User: The target is an HTH hxlR-type domain-containing protein from Actinomycetes: MSGTVGSRSGTIRYVTSDQGFLADCRARLAFDLLAHTWNAVVLWALREGPVRHGELRGRIGGISQKVLTETLRRLEFNGLVDRRAHGGAPPRVEYELTPLGRTLLPAIDAVGAWAFEHGDDVLAAQDRHGHPRGHAATDGSAGAPSPDRPGGRG
The starting design is a 66-residue minibinder: MSLREEYRELIKKARKSPKFTPIEKAIASFLFFIALINGDFEGIDPDDLESLERFAEKMKKKLKEQ

The predicted pose of the binder on its target:
Amino acid sequence: MSGTVGSRSGTIRYVTSDQGFLADCRARLAFDLLAHTWNAVVLWALREGPVRHGELRGRIGGISQKVLTETLRRLEFNGLVDRRAHGGAPPRVEYELTPLGRTLLPAIDAVGAWAFEHGDDVLAAQDRHGHPRGHAATDGSAGAPSPDRPGGRG
Amino acid sequence: MSLREEYRELIKKARKSPKFTPIEKAIASFLFFIALINGDFEGIDPDDLESLERFAEKMKKKLKEQ
Repeated sequence: MSGTVGSRSGTIRYVTSDQGFLADCRARLAFDLLAHTWNAVVLWALREGPVRHGELRGRIGGISQKVLTETLRRLEFNGLVDRRAHGGAPPRVEYELTPLGRTLLPAIDAVGAWAFEHGDDVLAAQDRHGHPRGHAATDGSAGAPSPDRPGGRG
Repeated sequence: MSLREEYRELIKKARKSPKFTPIEKAIASFLFFIALINGDFEGIDPDDLESLERFAEKMKKKLKEQ
């Protein structure tokens, strides 16, 4: 009889303190920031100090000017990046991490390291869940096809 | 070969190679994580995917250099 604490009270409180906290708007914001394709990359690339847009684009390699501009705007809106415009024509513009933005660097590193170390386990699990228990060929039809909306938005 | 498998192999090689800076290794690892949670890159905007492909090409070039 070891280790099983049968607590079945979970009607409206399915999530307890820690798990409910992670679903809180604060925790969700952090995960949303990390889940965006280029947010973490741009934050990491700024870790060494202020960088001009063109140099930052070169450091990341492959990112388009449009995507980098949109990403920087989003990060600035969220208080993670400051845009510095030095006077002149044309103005010299640099981007740098705010103190708040810098606090995310350890988390970004941890998530990246985790993905490198354990990504294969995630992929294997995804592959298993794509095939129902040994009936792989018997149904013959793809699961739910994409329920597309072919322009019904009036 | 899927873009997921190709990118994973590039990250494995880059992580062990002295040709890549720590920031490049971190960027590659994080982009791989994003691909994992978006289901083999299917949920990624076309512009982001194009950028990922260009990044992968740069990594391939660095791995082939002497």
What is the site like?

Expert: It is mostly helical, including target Trp38, Val41 and Trp44, the region from Arg57 to Val67, and the stretch from Ile108 to Gln126. Every structure and binding verdict here is computed, with nothing measured. Changes are always to the binder, and the residues they contact are the target's.

User: Round one is p.Ser51Trp, in helix 3. The start has no reliable pose, so Ser51's contacts are unknown. Is this better, worse or the same for predicted binding?

Expert: Predicted worse. The pose stays uncertain, leaving no structural explanation.

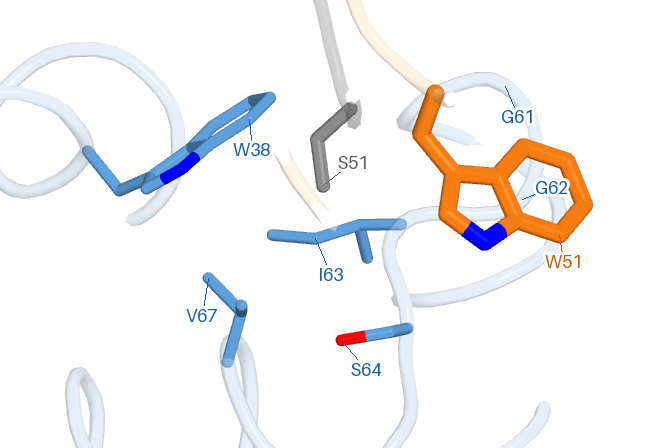
p.Ser51Trp with target Trp38, Ile63 and Ser64; old side chains are gray, new ones orange and target residues blue. Only one of the repeated predictions is pictured each time, with dashes for its possible hydrogen bonds; the discussion ignores those that don't recur across predictions.

User: Can I order p.Phe30Tyr, in helix 2, without losing predicted binding? Phe30's partners are equally uncertain.

Expert: Yes, predicted binding holds steady. Tyr30 hydrogen-bonds to the target's Leu34 backbone and rests on Ala40 and Val111, without clear benefit. The start remains the incumbent.

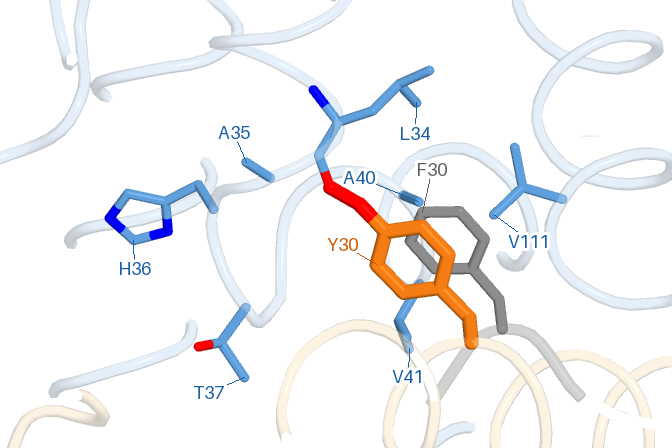
p.Phe30Tyr with target Leu34, Ala40 and Val111.

User: Is p.Ile11Gln, in helix 1, modelled as a stronger binder? Ile11 has no dependable contacts either.

Expert: Yes, predicted stronger, and it becomes the incumbent. Gln11 lies against target Phe116 in a now well-defined pose. A polar tip may suit a partly exposed position.

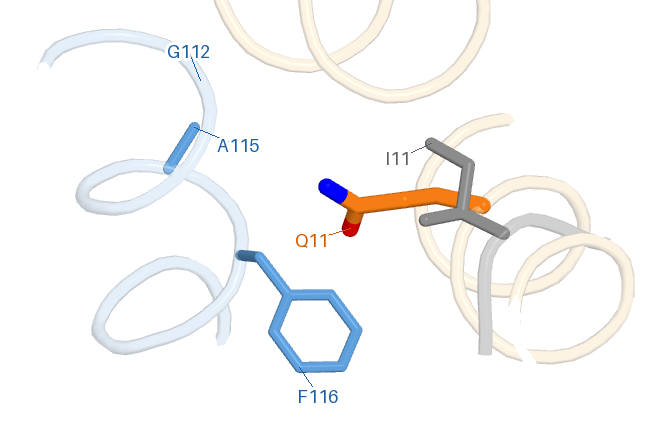
p.Ile11Gln with target Ala115 and Phe116.

User: How does p.Arg8Tyr + p.Ile27Val + p.Asp48Tyr compare? Arg8 salt-bridges to target Asp120, Ile27 touches Val41 and Ile60, and Asp48 hydrogen-bonds to Trp38.

Expert: Predicted worse, and the pose becomes unreliable. Losing two charged anchors could explain that, but no single change can be blamed.

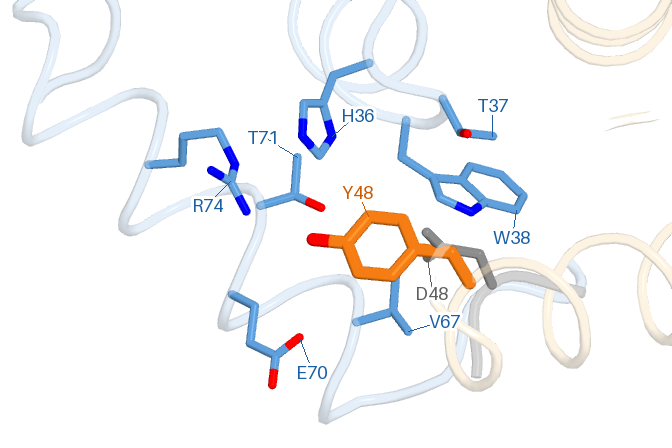
p.Asp48Tyr with target Thr37, Trp38 and Val67.

User: Is p.Ala26Met safe to order? Ala26, in helix 2, sits against target Trp44.

Expert: Yes, binding is expected to improve, so it is carried forward. Met26 keeps Trp44 and reaches Ile108, probably filling hydrophobic space that alanine leaves empty.

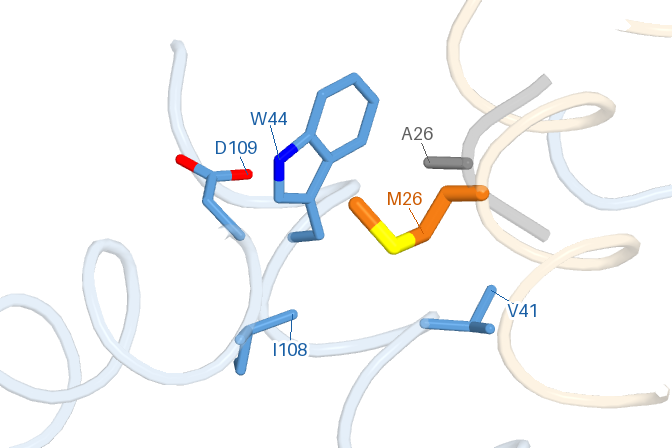
p.Ala26Met with target Trp44 and Ile108.

User: Is p.Ile23Leu + p.Phe30Leu + p.Asn38Gly predicted to bind more strongly? In helix 2, Ile23 meets target Trp44, Ala45 and Arg59; Phe30 meets Leu34, Ala40, Ile108 and Val111; Asn38 grazes Ala35.

Expert: Yes, far more strongly in the prediction, and all three join the incumbent. Leu23 adds Ile60, Leu30 settles on Ala40, Val41 and Ile108, and Gly38 has no lasting partner, while Met26 loses Ile108. The leucines may fit this nonpolar surface more closely, though the credit cannot be divided.

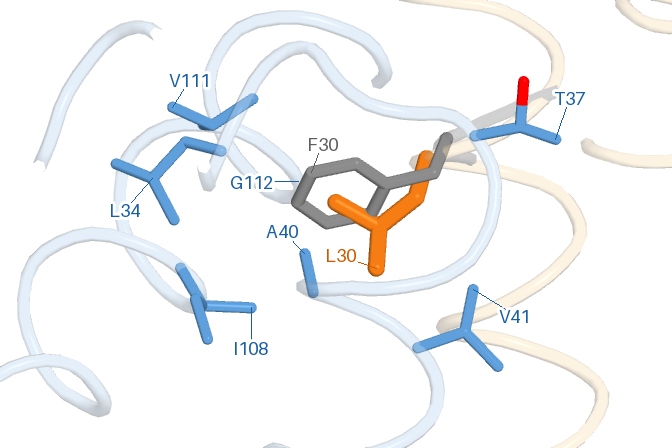
p.Phe30Leu with target Ala40, Val41 and Ile108.

User: Is p.Ile27Thr better, worse or the same? Ile27, in helix 2, touches target Val41 and Ile60.

Expert: Predicted better, making a new incumbent. Thr27 keeps only Val41, but binder Leu31 gains target Thr37 and Val41. The smaller side chain may let the helix seat differently.

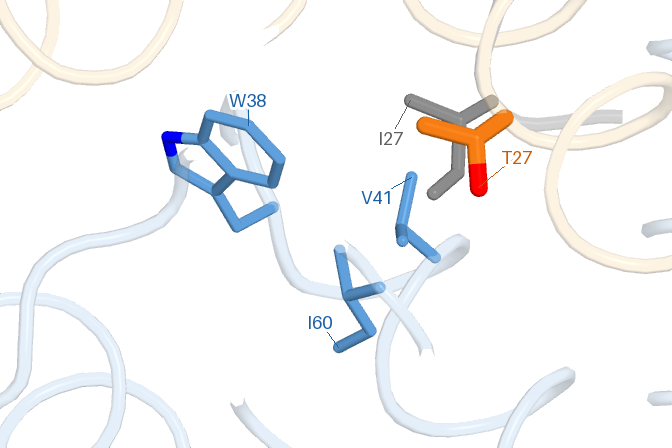
p.Ile27Thr with target Val41 and Ile60.

User: Can I order p.Phe33Pro without worry? Phe33, in helix 2, nestles against target Val111, Trp114 and Ala115.

Expert: No, predicted binding drops sharply. Pro33 holds no steady contact, and binder Phe32 and Ile34 lose packing too. Proline removes the aromatic ring and probably distorts the helix.

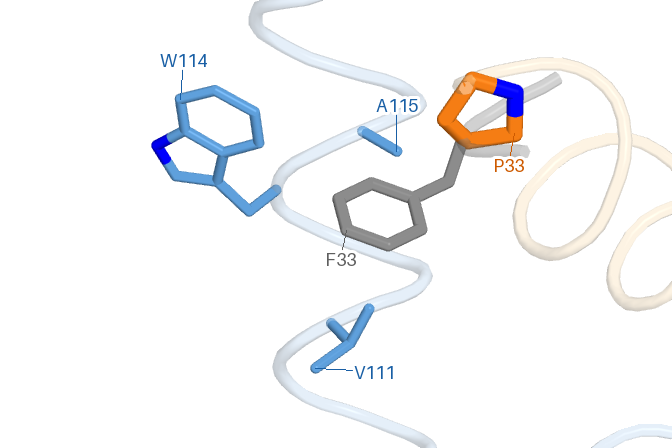
p.Phe33Pro with target Val111, Trp114 and Ala115.

User: Is p.Met26Phe + p.Leu30Arg + p.Ser51Leu expected to be stronger? Met26 touches target Trp44; Leu30 touches Ala40, Val41, Ile108 and Val111; Ser51 contacts Trp38 and Ile63 and hydrogen-bonds to Ser64's backbone.

Expert: No, predicted far weaker. Phe26 gains partners, Arg30 bonds to Leu34's backbone but leaves Ile108 and Val111, and Leu51 loses the hydrogen bond. Burying a charge among nonpolar residues is a plausible cost, though not isolated here.

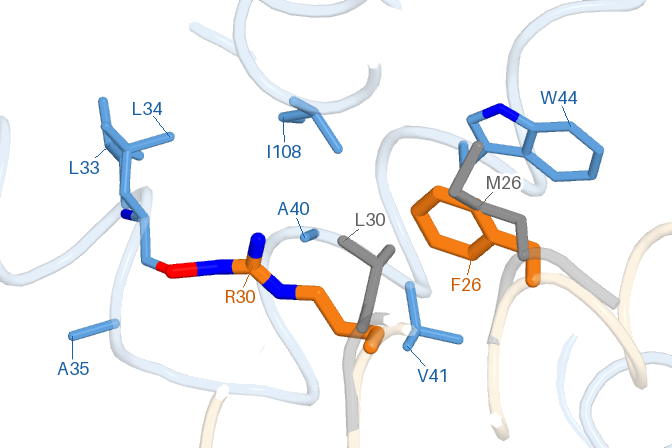
p.Leu30Arg and p.Met26Phe with target Leu34, Val41, Trp44 and Ile108.

User: How does p.Thr27Phe + p.Ile34Gln + p.Leu52Met fare? Thr27 touches target Val41, Ile34 touches Ala35 and Thr37, and Leu52, in helix 3, touches Thr37 and Trp38.

Expert: About the same computationally, so the incumbent stays. Phe27 adds Thr37 and Trp38, Gln34 hydrogen-bonds to Thr37, and Met52 keeps leucine's partners. Binder Leu30 and Leu31 lose some packing, so gains and losses may cancel.

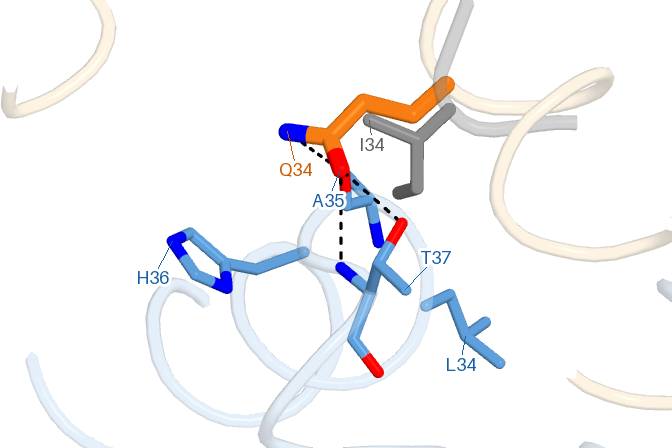
p.Ile34Gln with target His36 and Thr37.

User: Would ordering p.Arg15Val + p.Leu36Gln + p.Ser51Asn preserve predicted binding? Arg15, in helix 1, leans on target Phe116; Leu36, in helix 2, on Val122 and Leu123; Ser51 bonds to Ser64's backbone.

Expert: No, a large drop is predicted. Val15 keeps Phe116 and Asn51 adds a bond to Ser64, but Gln36 only brushes the target. Losing leucine's hydrophobic packing may matter, although the effects are entangled.

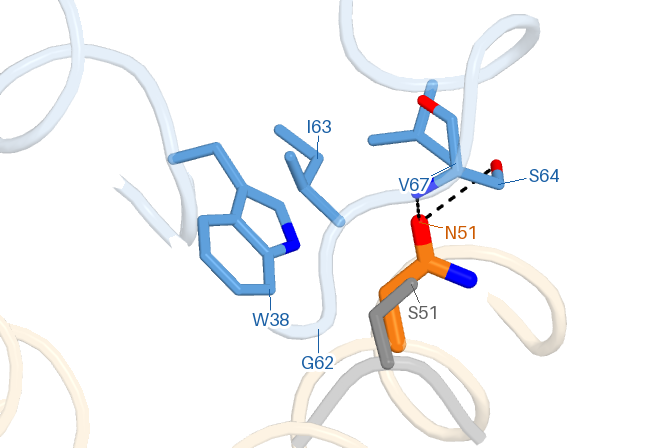
p.Ser51Asn with target Trp38, Ser64 and Val67.

User: Is p.Arg4Lys computed to be stronger? Arg4, in helix 1, lies on target Leu123 and hydrogen-bonds to Gln126 and His131.

Expert: No, predicted equivalent, and it is not kept. Lys4 retains Leu123 and Gln126, suggesting that the His131 bond is dispensable.

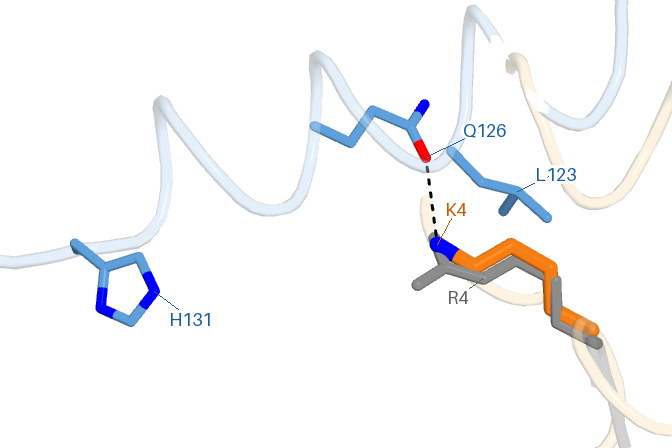
p.Arg4Lys with target Leu123, Gln126 and His131.

User: Is p.Leu31Gly + p.Phe32Thr + p.Lys58Ile better, worse or the same? Leu31 covers target Thr37, Trp38 and Val41; Phe32 covers Ala115, Gly119 and Leu123; Lys58, in helix 3, touches Gly61.

Expert: Predicted worse. Ile58 keeps Gly61, but Gly31 and Thr32 have no stable partners. Stripping two large hydrophobic side chains from helix 2 is the likely cost.

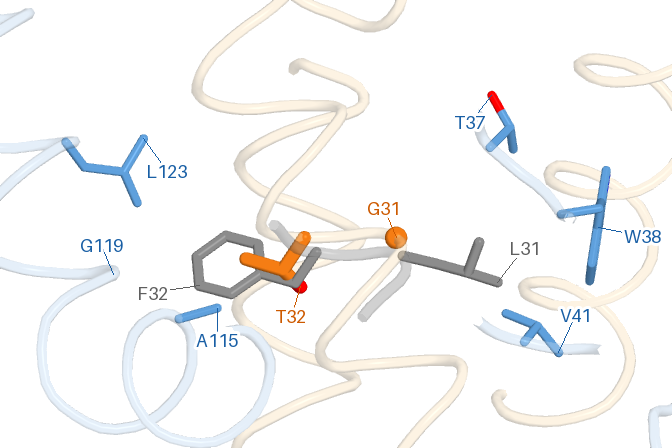
p.Leu31Gly and p.Phe32Thr with target Trp38, Val41, Ala115 and Leu123.

User: Can I safely order p.Phe32Glu, replacing that ring on target Ala115, Gly119 and Leu123?

Expert: No, predicted binding falls. Glu32 merely skims Ala115 and Gly119. Those tiny residues leave a nonpolar surface that probably suits a ring better than a carboxylate.

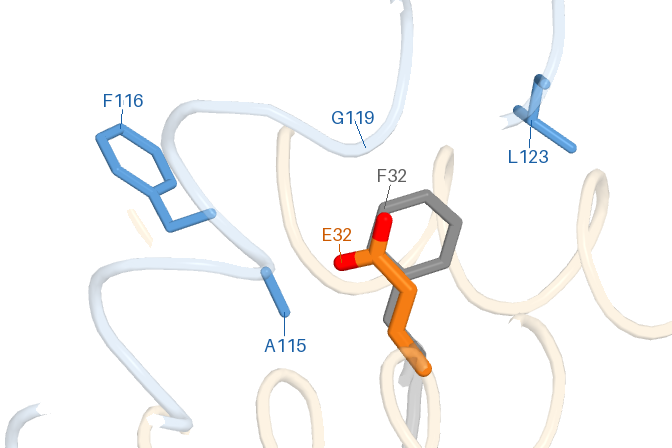
p.Phe32Glu with target Ala115, Gly119 and Leu123.

User: Is p.Asp48Trp modelled as stronger? Asp48, in helix 3, hydrogen-bonds to target Trp38.

Expert: No, predicted far weaker. Trp48 touches His36, Thr37, Trp38 and Val67, yet the hydrogen bond disappears, and binder Leu31 and Ile37 lose packing. The bulky ring may push the binder out of position.

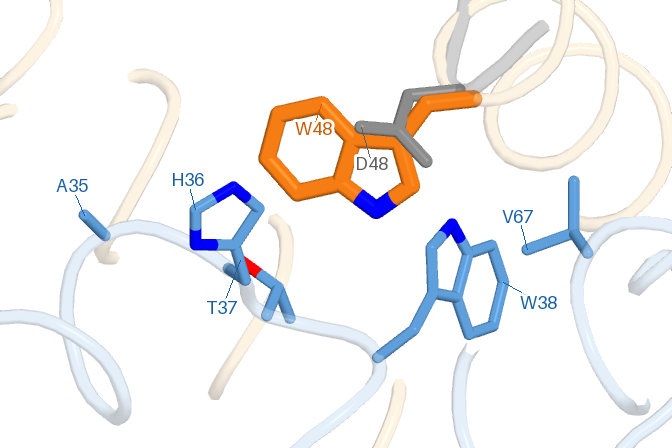
p.Asp48Trp with target His36, Trp38 and Val67, the old binder laid onto the new pose.

User: How does p.Leu23Arg compare? Leu23, in helix 2, sits among target Trp44, Ala45, Arg59 and Ile60.

Expert: Predicted far worse. Arg23 salt-bridges to target Glu48 but loses Ala45 and Ile60 and approaches Arg59. Lost packing and charge repulsion probably outweigh the bridge.

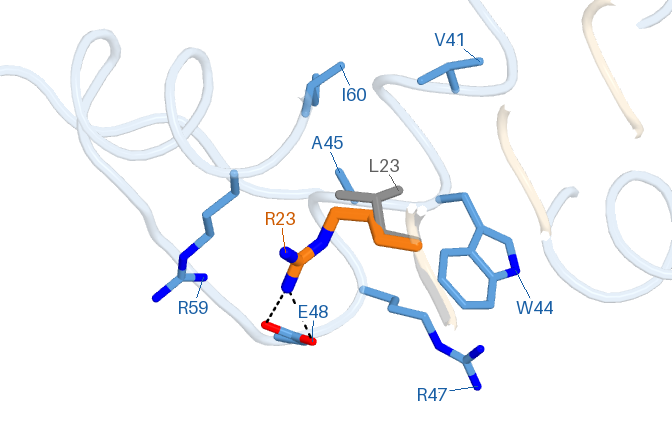
p.Leu23Arg with target Trp44, Glu48, Arg59 and Ile60.

User: Which design is best overall?

Expert: The incumbent from round seven, predicted to bind far better than the start, with a confident interface. It carries p.Ile11Gln + p.Ile23Leu + p.Ala26Met + p.Ile27Thr + p.Phe30Leu + p.Asn38Gly.

Its sequence is: MSLREEYRELQKKARKSPKFTPLEKMTASLLFFIALIGGDFEGIDPDDLESLERFAEKMKKKLKEQ

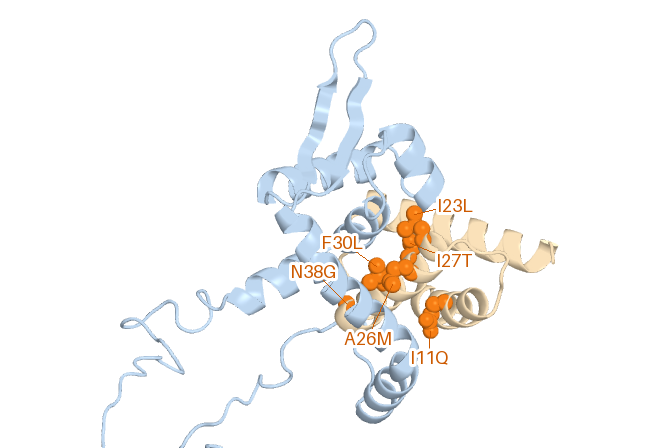
The final complex, target pale blue and binder pale orange, with side chains that differ from the start as orange spheres.

User: So what does this target want from a binder?

Expert: The predictions favor a largely hydrophobic, unbroken helix 2. Binder Leu23 and Met26 cover target Trp44, Leu30 and Leu31 flank Val41, and aromatic Phe32 and Phe33 meet the surface around Ala115. Leu36 adds packing on Val122 and Leu123, though the evidence for positions 30, 31 and 36 comes from combined changes. At 27, threonine is preferred to isoleucine.

Around that core, they favor polar side chains: Gln11 against target Phe116, Asp48 bonding to Trp38, and probably Arg8 pairing with Asp120 and a small Ser51 beside Ser64. Position 4 accepts arginine or lysine.

They disfavor proline at 33, arginine at 23 and possibly 30, glutamate at 32, and tryptophan at 48 or 51. Extra contacts alone do not ensure better predicted binding, especially when existing packing is lost.